The target was a MarR-family DNA-binding transcriptional regulator from Actinomycetes, or possibly one domain of it.

Target sequence: MMGPRATAAHLEAQALAMREHNAYVVLLQDAIARSAGLNGVDLQVVGVLMASGARTPGDLAAEVGVSAGGAITALVDRLERAGYVTRRRDDADRRRVLVEAVPERVLAEVGPVYGRLAARWGAYLETLSDDQVELLTTALATATAINRDEVARLRASR

Starting minibinder sequence: DKMSFKEFFKMMSPFLSAKRHELFAIIDDYIDNGEDKETFLKRLKEFIDKYGNGNPEDVEELIDIVEKIVDNGGDKKVFLKLYKAVQKILNR

Here is the predicted structure of the unmutated complex.
Amino acid sequence: MMGPRATAAHLEAQALAMREHNAYVVLLQDAIARSAGLNGVDLQVVGVLMASGARTPGDLAAEVGVSAGGAITALVDRLERAGYVTRRRDDADRRRVLVEAVPERVLAEVGPVYGRLAARWGAYLETLSDDQVELLTTALATATAINRDEVARLRASR
Amino acid sequence: DKMSFKEFFKMMSPFLSAKRHELFAIIDDYIDNGEDKETFLKRLKEFIDKYGNGNPEDVEELIDIVEKIVDNGGDKKVFLKLYKAVQKILNR
């Protein structure tokens, strides 16, 4: 059954909620990074390593959008000094240096924050029906796709 | 000190790629949600055939760690060993 189209008032309320959520996603990411002694790009690199395993500095630079060479080297040095990563030679190609996350350190420093956030959001989701959760999932996936496309467009125009 | 695997999984979730999250969910079903060993091993094999590197020693290590958790419970240290075993299998 087709429901009625959303009213202007409901669309305006949704737009405001979206704007405020987006602002706090940015503030939260920065606050988490600072709580761990990191900046936002540092935390992004740690996240890539946790998610995908060991990577070369060049791969990391490309992934997070920083220049190769000095910038990524300084970033990795900072992370290694802070105990979040280690370096090793690649067994398959000993000319390559691999950077690997220290998951014990990552979990100790930021795990509880993410655990609390996940628990609170999960509790909210448990109050919803399966159809409501599916709608929310679709809406978030749509918003993500729109943002990803715009990031790609803006990066290409540089 | 003492931590459930489900608690560990929630804390790690933001750091898990979609494939790693799926594998953790398969493991969680066996550890926490009452799934039997035969179903777990079947789901694990299907997952590894589709996404993993297929190294039998790495798969055996993963299974041994999971069985130890089922039999004895676990803590953060054991769960981090499991995370590292998952990394070996997916190697991405």

All structures and changes in binding described here were computed, not measured.

The first variant changed binder Phe15 to Ile. This loop phenylalanine packed against target Met50, Val106, Val110 and Tyr114, and its backbone hydrogen-bonded to that of target Ala51. Per the model, the swap probably left recognition of the target intact, and the starting design remained the parent, the design to beat. Isoleucine kept only the Met50 contact, so a smaller hydrophobic side chain apparently sufficed, though the contacts do not explain why the losses cost so little.

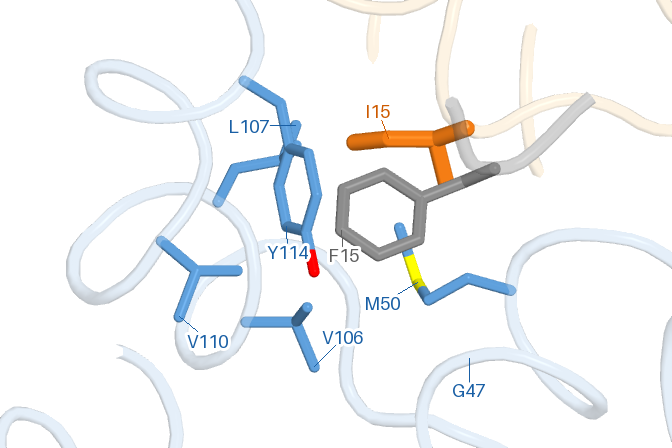
Phe15 to Ile, with the old side chain gray, the new one orange, and target Gly47, Met50, Val106, Leu107, Val110 and Tyr114 blue. Here and below, any dashes link polar atoms that lie close in one sampled model; the description keeps to bonds found in a majority of the models.

Binder Phe15 to Pro replaced the same ring and its largely hydrophobic contacts. On this prediction, the swap would weaken binding. Proline only grazed target Gly47, Met50 and Ala51, although binder Lys10 gained a contact with target Ala118. Proline is short and constrains the backbone, which probably kept it from filling the site.

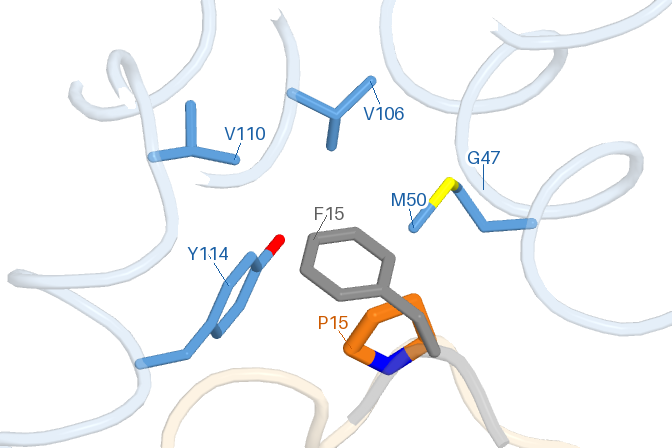
Phe15 to Pro beside target Gly47, Met50, Val106, Val110 and Tyr114.

Binder Phe15 to Glu put a negative charge where the ring had met target Met50 and its neighbors. Predicted affinity was far lower than the parent's. The complex could not be modelled with confidence, so no new contacts could be read. Burying a carboxylate among nonpolar side chains is costly, a likely cause.

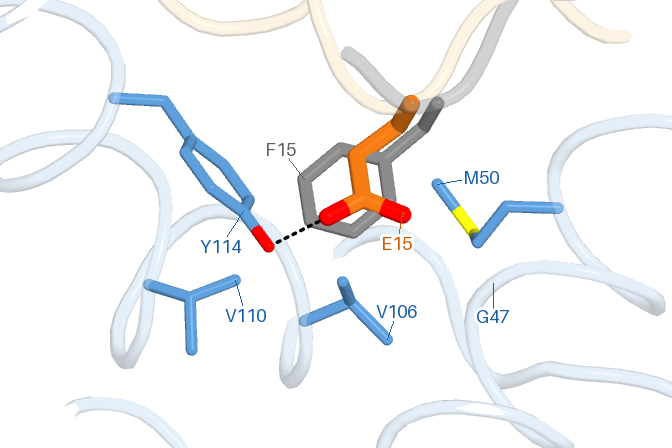
Phe15 to Glu with target Gly47, Met50, Val106, Val110 and Tyr114.

Binder Phe8 to Ile altered a first-helix residue that rested on target Leu107. The model suggested that this probably impaired recognition. Isoleucine made no lasting target contact, and binder Lys84 lost its packing on target Pro103 and its salt bridge to Glu104. The shorter side chain may have failed to reach Leu107, letting the binder shift.

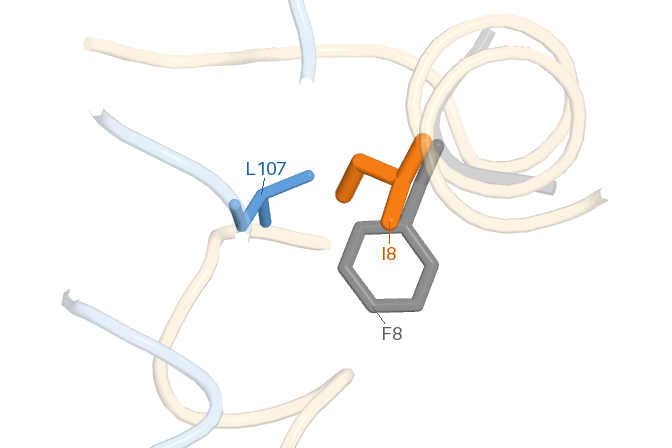
Phe8 to Ile near target Leu107.

Binder Pro14 to Gly changed a loop residue that lay against target Tyr114. This swap was predicted to strengthen binding, and the variant became the parent. Glycine scarcely touched Tyr114, so added contact there was not the explanation. A freer backbone may have helped the neighboring binder Phe15 settle into place.

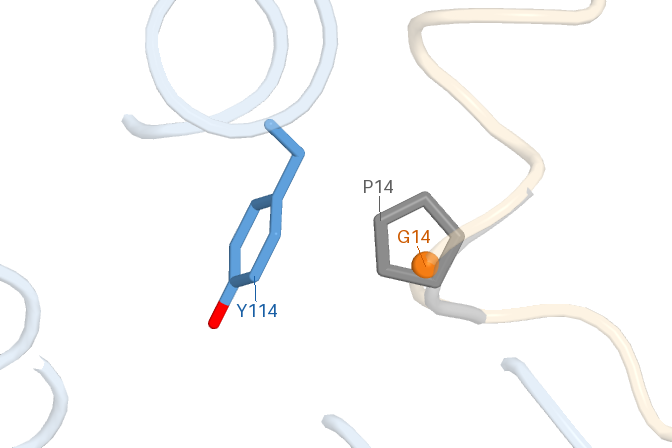
Pro14 to Gly next to target Tyr114.

The next variant combined binder Ser17 to Leu with Leu80 to Tyr. Ser17 hydrogen-bonded to the backbone of target Ala51, while Leu80, in the binder's fifth helix, packed on target Pro103, Glu104 and Leu107. Computed affinity fell below the parent's. Leu17 touched Ala51 without the hydrogen bond, and Tyr80 kept Pro103 and Glu104 but missed Leu107. Amid other gains and losses, binder Phe15 gave up its backbone bond to Ala51, and binder Tyr83 its packing on target Met50. Either the missing serine hydroxyl or the bulky tyrosine could have been responsible.

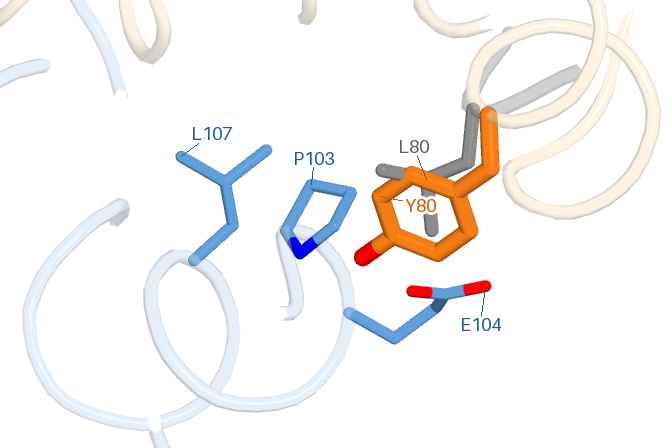
Leu80 to Tyr with target Pro103, Glu104 and Leu107.

Binder Leu80 to Met, on its own, replaced the leucine lying across target Pro103, Glu104 and Leu107. Per the model, recognition was probably unchanged, and the parent stayed. Methionine kept these partners, as might be expected of a flexible hydrophobic chain of similar size. Binder Lys10 and Met12 picked up target Ala118 and Leu107, respectively, while binder Lys84 stopped packing on Pro103.

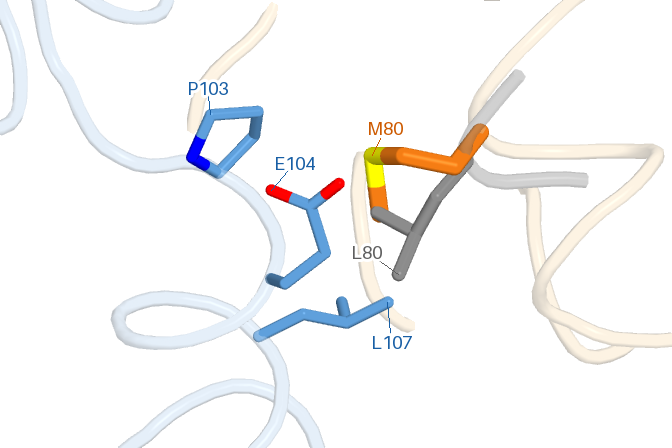
Leu80 to Met against target Pro103, Glu104 and Leu107.

Binder Phe15 to Ser replaced a ring that, in this parent, touched target Gly47 as well as Met50, Val106, Val110 and Tyr114. On this prediction, binding would be much weaker. No reliable bound arrangement emerged. Serine is small and polar, and presumably left the hydrophobic site unfilled.

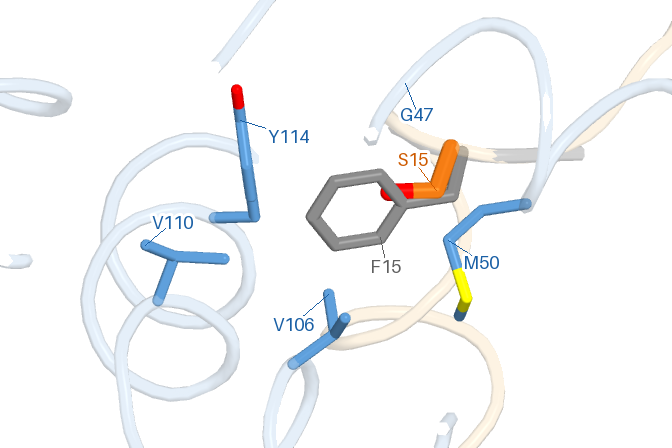
Phe15 to Ser among target Gly47, Met50, Val106, Val110 and Tyr114.

Binder Leu16 to Trp enlarged a loop residue that only brushed target Ala51. The variant's predicted affinity was similar to the parent's, and it was not kept. Tryptophan found no steady partner on the target, suggesting that this position lay outside the main binding surface. Elsewhere, binder Met12 gained target Leu107, and binder Arg20 stopped packing on target Ser52.

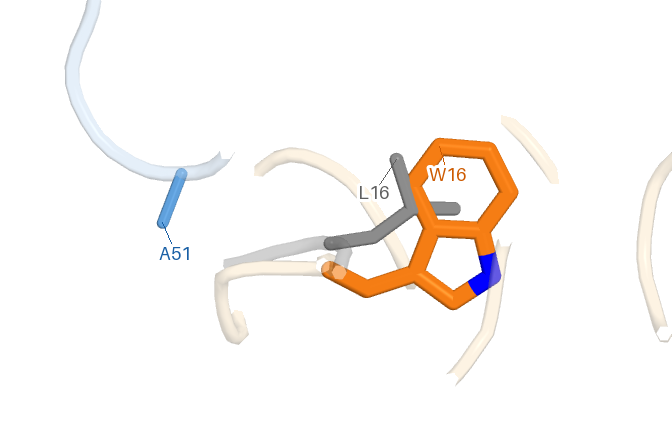
Leu16 to Trp near target Ala51.

Binder Phe15 to His exchanged one aromatic ring for another at the site lined by target Gly47, Met50, Val106, Val110 and Tyr114. According to the model, this probably impaired recognition severely. Histidine kept Met50, Tyr114 and the backbone bond to target Ala51, but lost Gly47 and the valines. Binder Met11 and Lys76 also let go of target Leu107, though binder Met12 gained it. Since isoleucine had been tolerated in the starting design, hydrophobic character seemed to matter more than a ring.

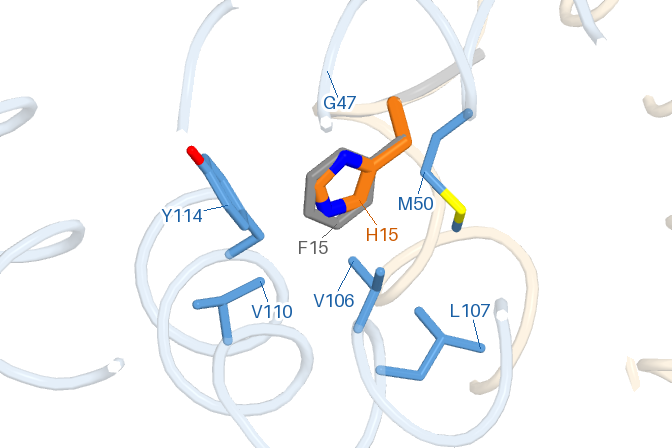
Phe15 to His with target Gly47, Met50, Val106, Leu107, Val110 and Tyr114.

Binder Leu80 to Ile was paired with Gln87 to Asn. Leu80 packed on target Pro103, Glu104 and Leu107, whereas Gln87 only skimmed target Leu49, Met50 and Gly53. Together the swaps were expected to make binding stronger, and both passed into the new parent. Ile80 kept the leucine's partners, and Asn87 had no persistent target contact. Binder Met12 and Phe15 gained Leu107 as binder Lys76 lost it. Hydrophobic packing around Leu107 may have improved, but neither swap could be credited alone.

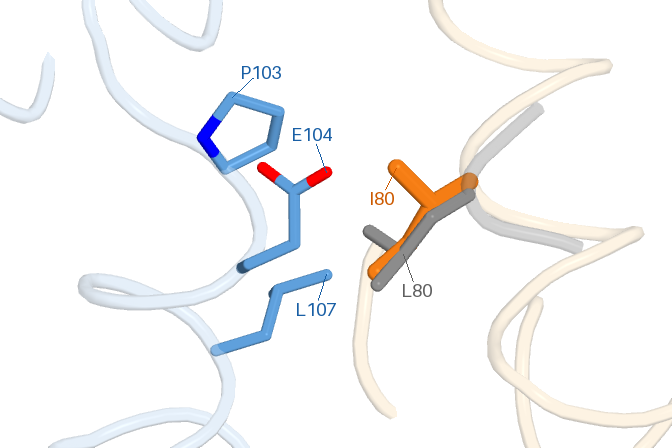
Leu80 to Ile beside target Pro103, Glu104 and Leu107.

Binder Arg20 to Met changed a second-helix residue that packed on target Ala51 and Ser52 and hydrogen-bonded to their backbones. Predicted affinity rose far above the parent's, and this variant took its place. Methionine simply rested on Ala51. Binder Lys10, Met11 and Phe15 gained target Ala118, Pro112 and Leu43, respectively, while Phe15 lost target Leu107 and binder Ser17 lost its hydrogen bond to Ala51. Arginine's bonds may not have repaid the cost of stripping water from its charge, and a neutral side chain perhaps let the binder seat better.

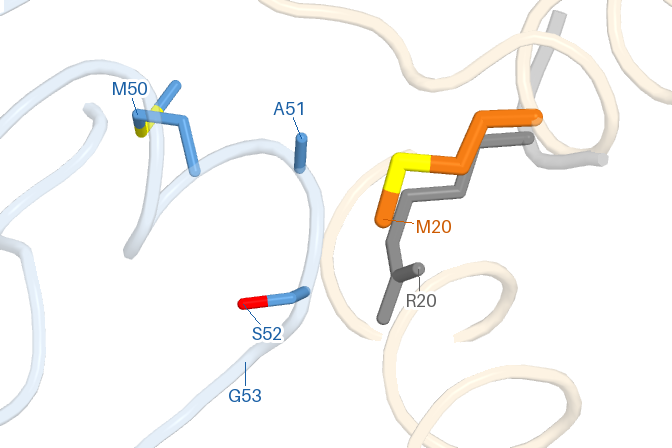
Arg20 to Met with target Met50, Ala51, Ser52 and Gly53.

Binder Asn91 to Ala came with Arg92 to Ile, at the C-terminus. Asn91 hydrogen-bonded to the backbone of target Ala51 and packed on Ser52, while Arg92 sat near the like-charged target Arg88. Per the model, the pair probably impaired recognition. Neither new residue stayed in contact with the target. Losing the asparagine's contacts may have outweighed any relief of repulsion, although the swaps were not tried separately.

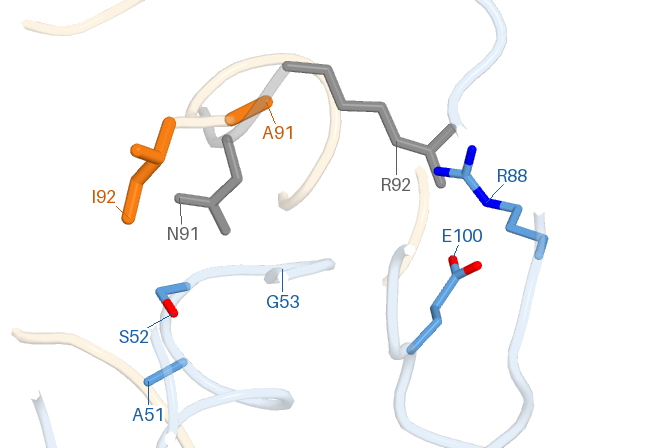
Asn91 to Ala and Arg92 to Ile near target Ala51, Ser52, Gly53, Arg88 and Glu100.

Another variant joined binder Phe8 to Leu with Tyr83 to Ser. Phe8 lay on target Leu107, and Tyr83, in the fifth helix, packed on target Met50 and Pro103 while hydrogen-bonding to the Met50 backbone. On this prediction, binding would be far weaker. Leu8 hardly reached Leu107, and Ser83 made no stable target contact. Binder Phe15, Ser17 and Lys76 also lost target Leu43, Ala51 and Leu107, respectively. Removing both rings probably loosened the interface, but their shares could not be separated.

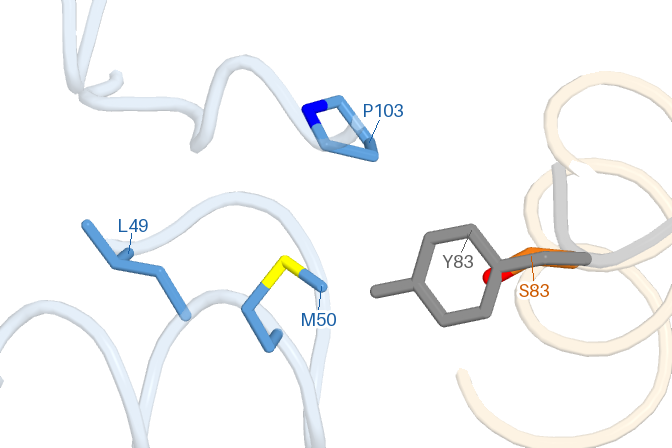
Tyr83 to Ser with target Leu49, Met50 and Pro103.

Binder Tyr83 to Ile, alone, replaced the ring bridging target Met50 and Pro103. Modelled affinity was much lower than the parent's. Isoleucine only grazed Pro103, and the hydrogen bond to Met50 was gone. Binder Phe15, Ser17 and Lys76 lost the same contacts as in the previous variant, while binder Lys10 gained target Ala119. Hydrophobicity alone seemed insufficient here: the site probably needed tyrosine's reach, its hydroxyl, or both.

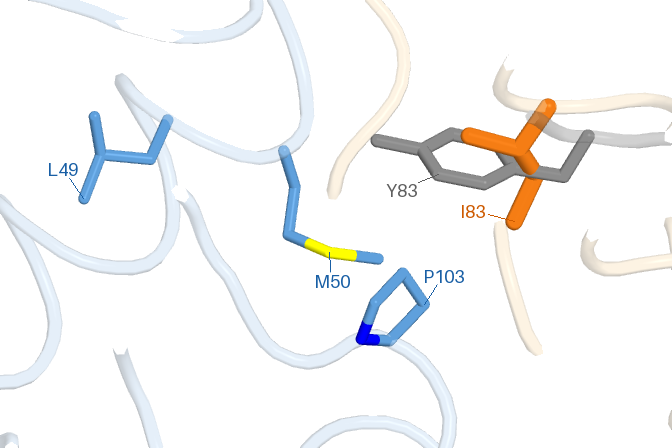
Tyr83 to Ile beside target Leu49, Met50 and Pro103.

The best design overall carried Pro14 to Gly, Arg20 to Met, Leu80 to Ile and Gln87 to Asn. It was predicted to bind far better than the starting design, with a confidently modelled interface.

Final sequence: DKMSFKEFFKMMSGFLSAKMHELFAIIDDYIDNGEDKETFLKRLKEFIDKYGNGNPEDVEELIDIVEKIVDNGGDKKVFIKLYKAVNKILNR

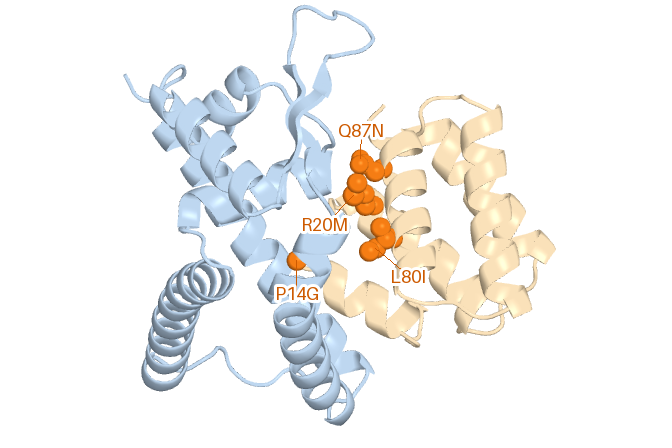
The final complex, with the target pale blue, the binder pale orange, and side chains that differ from the start as orange spheres.

For this target, the predictions favored hydrophobic packing supported by hydrogen bonds to the target's backbone. Binder position 15 needed a sizable nonpolar side chain against target Met50, with phenylalanine also covering Val106, Val110 and Tyr114, and binder position 83 favored tyrosine between target Met50 and Pro103. Around target Leu107, the predictions favored phenylalanine at binder position 8 and leucine, methionine or isoleucine at 80. They also preferred glycine to proline at binder position 14 and, strongly, methionine to arginine at 20, beside target Ala51. Binder Asn91 seemed worth keeping, on less direct evidence. The changes they disfavored most clearly were polar, charged or proline residues at binder position 15, and isoleucine in place of the rings at 8 and 83.